# A minibinder interface with a PPOX class F420-dependent oxidoreductase

The starting design is a 73-residue minibinder that rests an N-terminal loop and two helices against a PPOX class F420-dependent oxidoreductase from Acidimicrobiales. All structures and binding outcomes here come from computation, not experiment.

Target sequence: MGSGVARRLRFALGSLRGQAGLGQWETGASMTASATSEPAVLSDDAQELLRRPNFAHLATIRTDGTSSIAPVWIDPVDASTVIVSTGDGSHKVANLRRDPRVVISVVDFDNPYEELQLRGVAEIEPDPDMVVLDALSHKYTNQPFRVRFEGCVTLRISVTSFRHTVHAEEHTPADR

Starting binder sequence: MSKSNEDIYVNPENIDEETVDKLLEYIRETSEKSLKKAKRLLMGIESLFEDYLDDLKEEFYEKAIKELKKFEQ

Modelled complex:
């Protein structure tokens, strides 16, 4: 019996990390190991993937050091920043208050060979009027969000590294 | 007809079956029989309230699956 949490953890963290002799940790698209605290600049194509209403999976760090993964709505606000809405009482927020590091995975809904992994640092901002949440709802549902609740917050995530992979073929996708 | 435009007020610390039913109706009305739209809204609701839905999680997903199946046919 597999749990969805265990499957999502492997999906978000990748299967090759931690192996001796592998050589690369993640993408070399931004500055190498020294870029952990400086913003990365998302490529135009990565930002375009984020602007489409795809599901994102957000990984946060639990007290025991393992990952917790949850689906979220996401949008880029600029080339180095993405936003997520959630509830202030969520496990995501409790984890981020202890350790603000996140990993986010996005796979395009219509092309499962296009994916983005990003790493970043989250700041938690109140959204008492639910303005950011309503904007995200408009992106995903073409309507404002009808649900009203106290404790809505925005996760403002500064991107520190990313890897955008597109498996493009000149003559294969249409022939399937 | 017509879609309800009433806001749904949720107390995240006390989500009951009536609130779950309102959220499921919201999904049905907003999705306009599109499974893709239904999934997008369902995931947004889940991401906000998943921690509070733990006690009702199985029931919520069973009801949500019933609603989504109506969109397939």
């Amino acid at each position: 019996m597999g749990s969805g949490v265990a499957r999502r953890l492997r999906f978000a963290l990748g299967s090759l990390r931690g192996q001796a002799g592998l050589g690369q940790w993640e993408t070399g698209a931004s500055m190498t190991a020294s870029a952990t605290s400086e913003p990365a600049v998302l490529s135009d194509d990565a930002q375009e993937l984020l602007r489409r209403p795809n599901f994102a999976h957000l990984a946060t760090i639990r007290t025991d050091g393992t990952s917790s993964i949850a689906p979220v709505w996401i949008d880029p606000v600029d080339a180095s920043t993405v936003i997520v809405s959630t509830g202030d009482g969520s496990h995501k927020v409790a984890n981020l208050r202890r350790d603000p590091r996140v990993v986010i995975s996005v796979v395009d809904f219509d092309n499962p060979y296009e994916e983005l992994q990003l790493r970043g640092v989250a700041e938690i901002e109140p959204d008492p009027d639910m303005v950011v949440l309503d904007a995200l709802s408009h992106k995903y549902t073409n309507q404002p969000f009808r649900v009203r609740f106290e404790g809505c917050v925005t996760l403002r995530i500064s991107v520190t590294s990313f890897r955008h992979t597109v498996h493009a073929e000149e003559h294969t996708p249409a022939d399937r | 007809m017509s879609k309800s435009n009433e806001d749904i007020y949720v107390n995240p610390e006390n989500i009951d079956e009536e609130t779950v039913d309102k959220l499921l109706e919201y999904i049905r009305e907003t999705s306009e029989k599109s499974l893709k739209k239904a999934k997008r809204l369902l995931m947004g609701i889940e991401s906000l309230f998943e921690d509070y839905l733990d006690d009702l999680k199985e029931e919520f997903y069973e009801k949500a699956i019933k609603e989504l199946k109506k969109f397939e046919q």

The binder's loop runs along target residues R146 to F149, with I8 and V10 forming backbone-to-backbone hydrogen bonds. From the first helix, Y26 and E29 engage target R146. The second helix sets R40 and M43 against target F55, places L41, I45, L48 and F49 around target F145 and F149, and reaches target H91 through D51. Each mutant is made from, and compared with, the current lead, meaning the best design so far.

## The N-terminal loop and the second helix

Changing D to L at position 7 and M to R at position 43 is predicted to benefit binding relative to the starting design. D7 lies against target R148 alone, whereas L7 also touches target R146, plausibly along the arginines' aliphatic stems. R43 keeps methionine's contacts with target F55 and P71, and binder K37 now meets target T141 and N142. Neither mutation can be credited separately, and both enter the current lead.

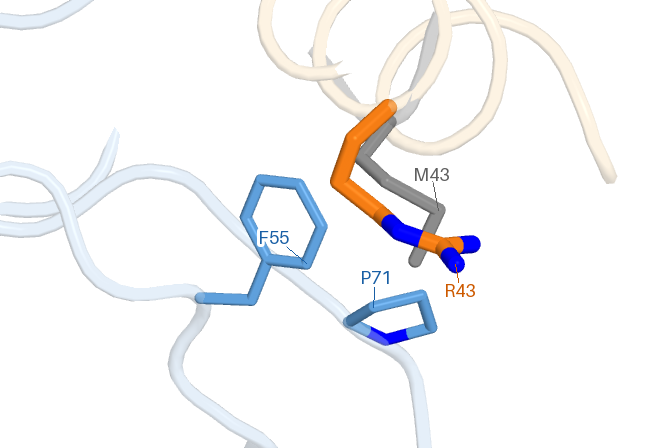
M to R at position 43 beside target F55 and P71, with the old side chain gray, the new one orange and target residues blue. Here and below, any dashes link polar atoms that lie close in one sampled model; the discussion ignores those that don't recur across predictions.

Computation for K to A at position 37 with R to M at position 43 gives essentially unaltered binding. A37 retains target T141 but loses N142, while M43 adds target V72 and W73 to F55 and P71. The changes may offset each other or both matter little. Neither is kept.

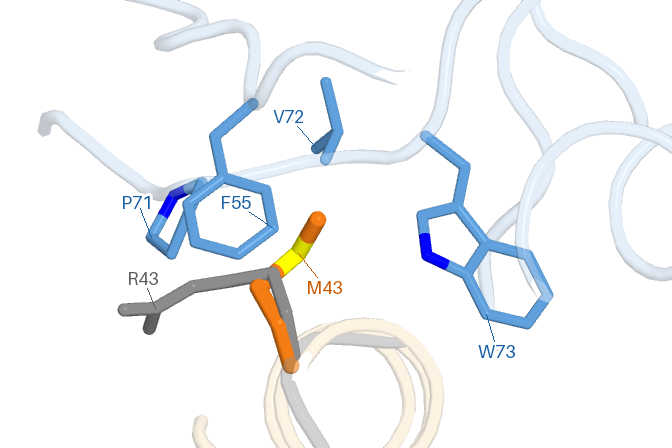
R to M at position 43, with target F55, P71, V72 and W73.

Pairing N to G at position 5 with E to K at position 50 leaves predicted affinity about as it is. Position 5 only grazes target R146 either way, and K50 gives up glutamate's marginal contact with target A70 and P71. Binder S4 loses its backbone hydrogen bond to target R146. The current lead stands.

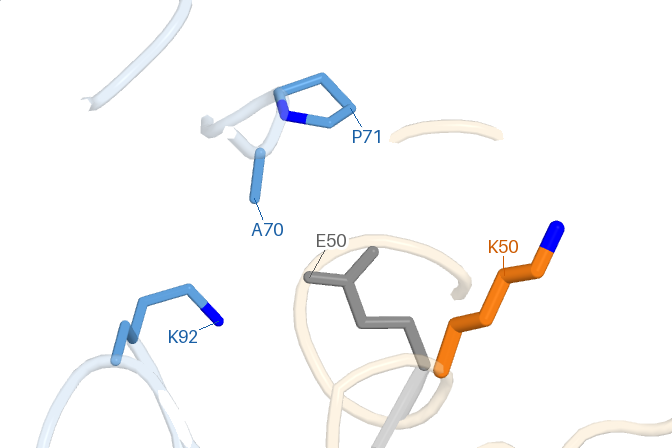
E to K at position 50, near target A70, P71 and K92.

For K to P at position 37, modelled binding holds. Like alanine, proline keeps target T141 and loses N142, suggesting that lysine's reach and charge are dispensable here. The mutation is not adopted.

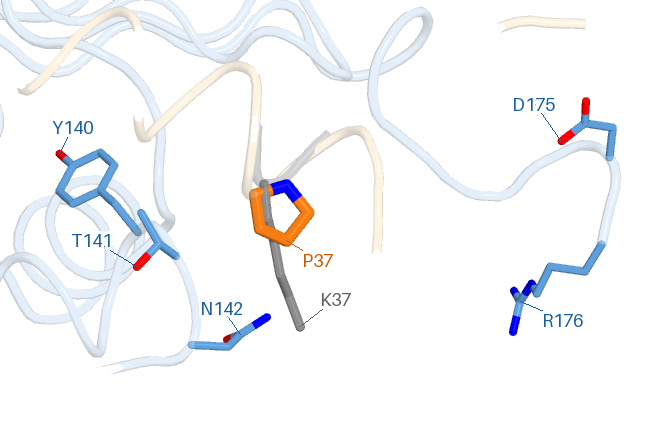
K to P at position 37, with target residues including Y140, T141 and N142.

The mutant with K to M at position 36 and R to M at position 43 is expected to keep the affinity of the current lead. M36 meets target F109, where lysine has no stable contact, and M43 again adds target V72 and W73. The extra nonpolar contact brings no evident advantage, and the pair is set aside.

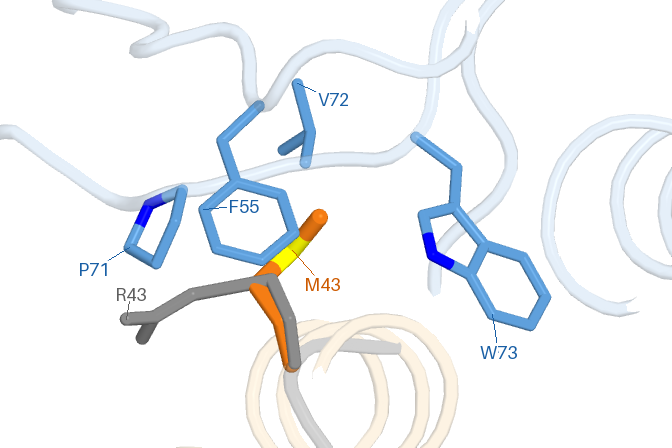
R to M at position 43, among target F55, P71, V72 and W73.

Changing L to I at position 7 is predicted to be neutral for binding. Both isomers lie against target R146 and R148, so this site appears indifferent to where the side chain branches. Leucine stays.

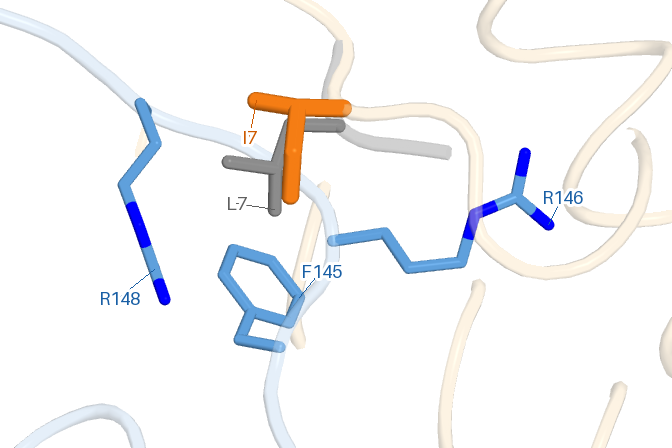
L to I at position 7, with target F145, R146 and R148.

Computation for N to G at position 5 alone gives tighter binding, and this mutant becomes the current lead. The contacts do not explain why: both residues merely brush target R146, and the regained contact between binder I8 and target V147 also appears in neutral mutants. Glycine may let the loop adopt a more favorable backbone conformation. The earlier neutral pairing suggests that lysine at position 50 cancels this benefit.

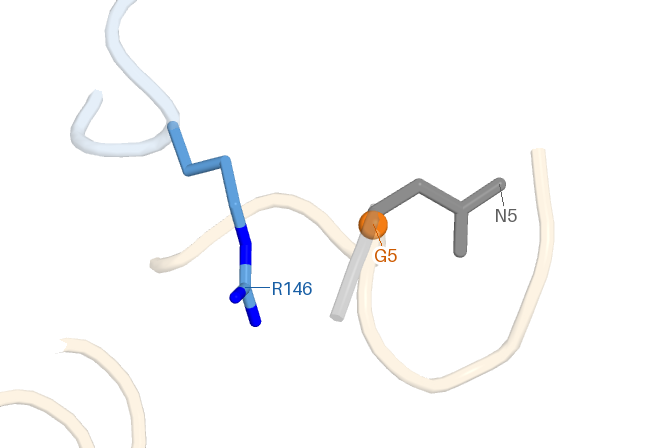
N to G at position 5, beside target R146.

## Along the target segment from T141 to F149

Combining V to W at position 10 with G to L at position 44 greatly weakens predicted affinity. W10 keeps valine's contact with target V147 and backbone bond to R148, and adds target F149. L44 presses against target W73 and F145, where glycine only skims W73. However, binder P12, I45 and L48 lose target F149, F145 and L133, respectively, suggesting that the added bulk displaces existing packing. The pair is discarded.

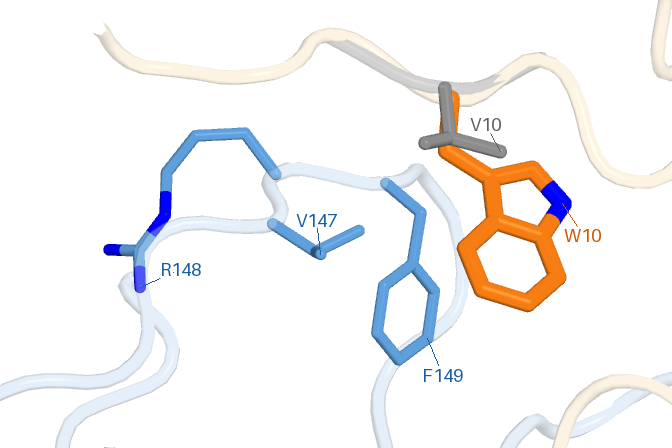
V to W at position 10, with target V147, R148 and F149.

With E to Q at position 29, computed binding stays level. A hydrogen bond replaces the salt bridge to target R146, so a neutral polar partner seems sufficient for this arginine. The current lead retains E29.

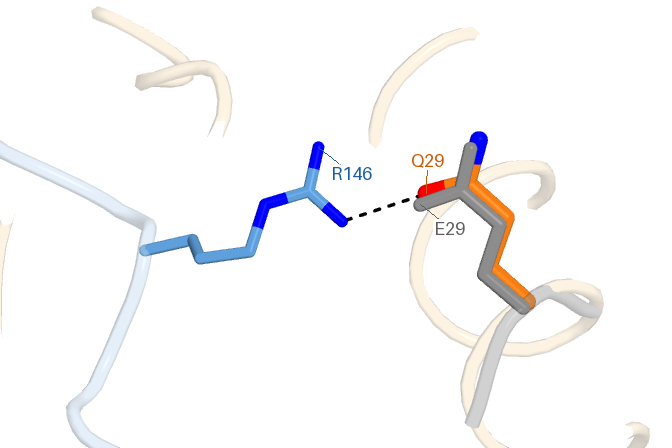
E to Q at position 29, beside target R146.

The mutant with K to T at position 37 is expected to lose affinity. T37 keeps target T141 and loses N142, but so do alanine and proline without penalty. Here two hydrogen bonds also disappear, from binder T30 to target Q143 and from binder R40 to the backbone of target Y140. The β-branched threonine may disturb local helix geometry, and lysine is retained.

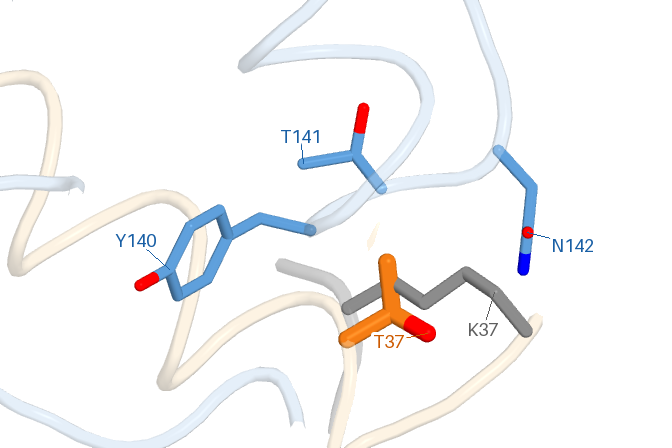
K to T at position 37, with target Y140, T141 and N142.

## Around target H91 and the paired loops

Changing D to S at position 51 is predicted to be detrimental to binding. Aspartate rests against target H91 and hydrogen bonds to both its backbone and side chain, while the shorter serine hardly reaches it. Binder E50 picks up contacts with target H91 and K92, apparently without making up the loss. D51 stays.

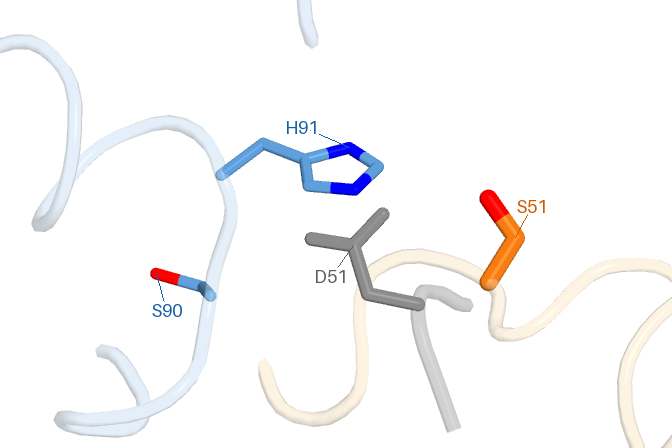
D to S at position 51, with target S90 and H91.

Computed binding for P to L at position 12 is essentially unchanged. Both side chains contact target F149, suggesting that nonpolar surface matters more here than the proline ring. The mutation is not carried forward.

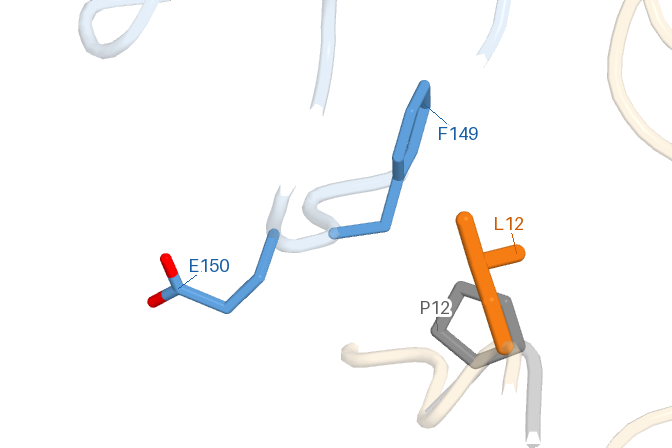
P to L at position 12, with target F149 and E150.

Introducing S to P at position 4 with V to I at position 10 lowers predicted affinity. Neither residue at position 4 touches the target consistently, and I10 preserves valine's interactions with target V147 and R148, so the contacts offer no explanation. Proline may restrict the loop, but its effect is not isolated. Both mutations are dropped.

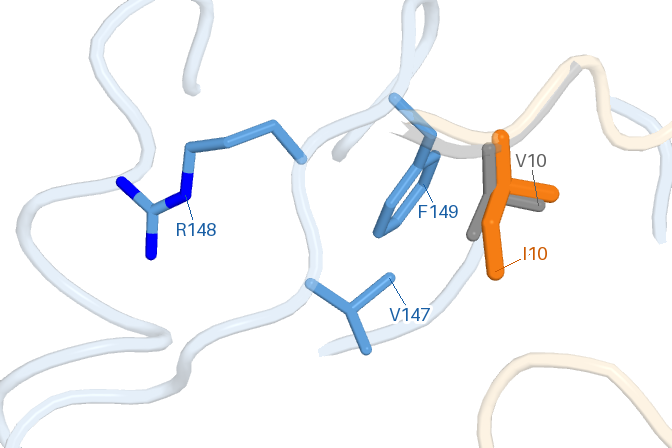
V to I at position 10, with target V147, R148 and F149.

For V to W at position 10 alone, modelled binding worsens. Tryptophan again adds target F149, but binder L48 loses target L133, binder F49 loses target V147, and binder E6 loses its backbone bond to target R146. The ring seems too large for the site, and valine stays. The penalty is smaller than in the earlier double mutant, implying that leucine at position 44 adds harm in that pairing.

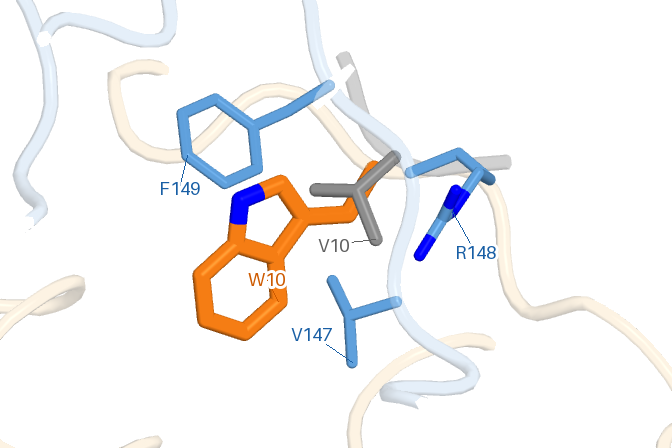
V to W at position 10, beside target V147, R148 and F149.

The mutant with V to I at position 10 and E to Q at position 50 is expected to match the current lead in affinity. I10 again reproduces valine's contacts, and Q50, like glutamate, stays at the fringe near target A70. This points toward proline at position 4 as the earlier liability, although compensation by Q50 remains possible. Neither mutation is adopted.

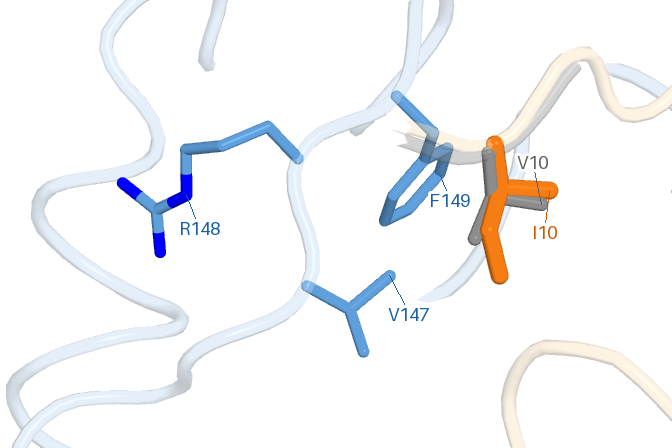
V to I at position 10, alongside target V147, R148 and F149.

## The nonpolar patch at target V147 and F149

Changing F to Y at position 49 is predicted to impair binding. Phenylalanine lies against target V147 and F149, whereas tyrosine only grazes V147, and binder I8 also loses that target residue. The added hydroxyl is probably hard to accommodate in these nonpolar surroundings. The current lead is unchanged.

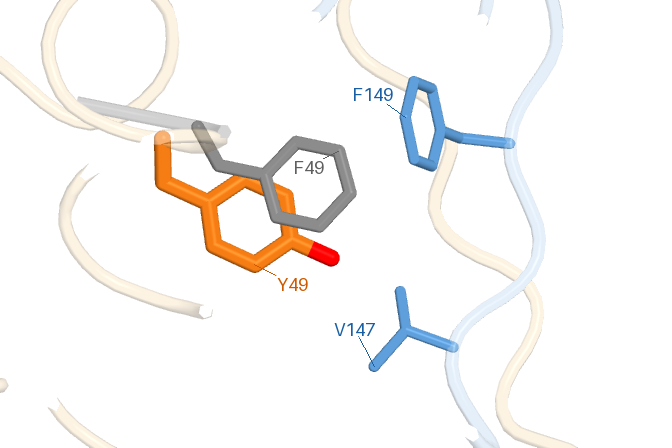
F to Y at position 49, with target V147 and F149.

Computation for F to M at position 49 gives weaker binding. Methionine holds neither target V147 nor F149, and binder I8 again loses target V147. Hydrophobicity alone seems insufficient without the flat, rigid phenyl ring, so F49 is retained.

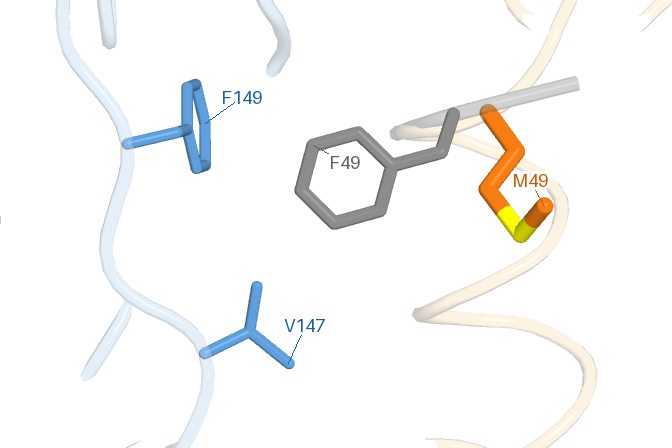
F to M at position 49, with target V147 and F149.

## The interface as a whole

The best design carries N to G at position 5, D to L at position 7 and M to R at position 43. It is predicted to bind better than the starting design, and its interface is modelled with confidence.

Final binder sequence: MSKSGELIYVNPENIDEETVDKLLEYIRETSEKSLKKAKRLLRGIESLFEDYLDDLKEEFYEKAIKELKKFEQ

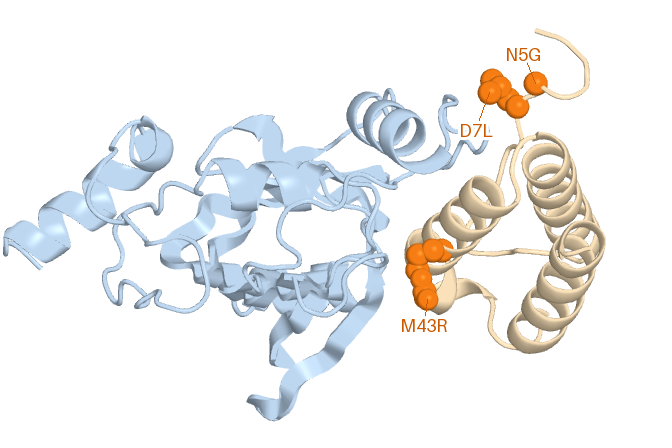
The final complex, with the target pale blue, the binder pale orange and side chains that differ from the start as orange spheres.

The predictions favor a binder loop whose backbone pairs with target R146 and R148 through positions 8 and 10. It does best with glycine at 5 and accepts leucine or isoleucine at 7, valine or probably isoleucine at 10, and proline or leucine at 12. On the second helix, the predictions favor phenylalanine at 49 against target V147 and F149, and aspartate at 51 to hydrogen bond with target H91. Binder Y26, R40, L41, I45 and L48 also carry the modelled interface, although substitutions there are untested. Position 29 accepts glutamate or glutamine, and position 43 appears to accept arginine or methionine.

The predictions disfavor tryptophan at 10, especially with leucine at 44, as well as threonine at 37, tyrosine or methionine at 49, serine at 51, and possibly proline at 4 and lysine at 50. Against this target, preserving the fit of neighboring side chains appears to matter more than adding contacts through bulk.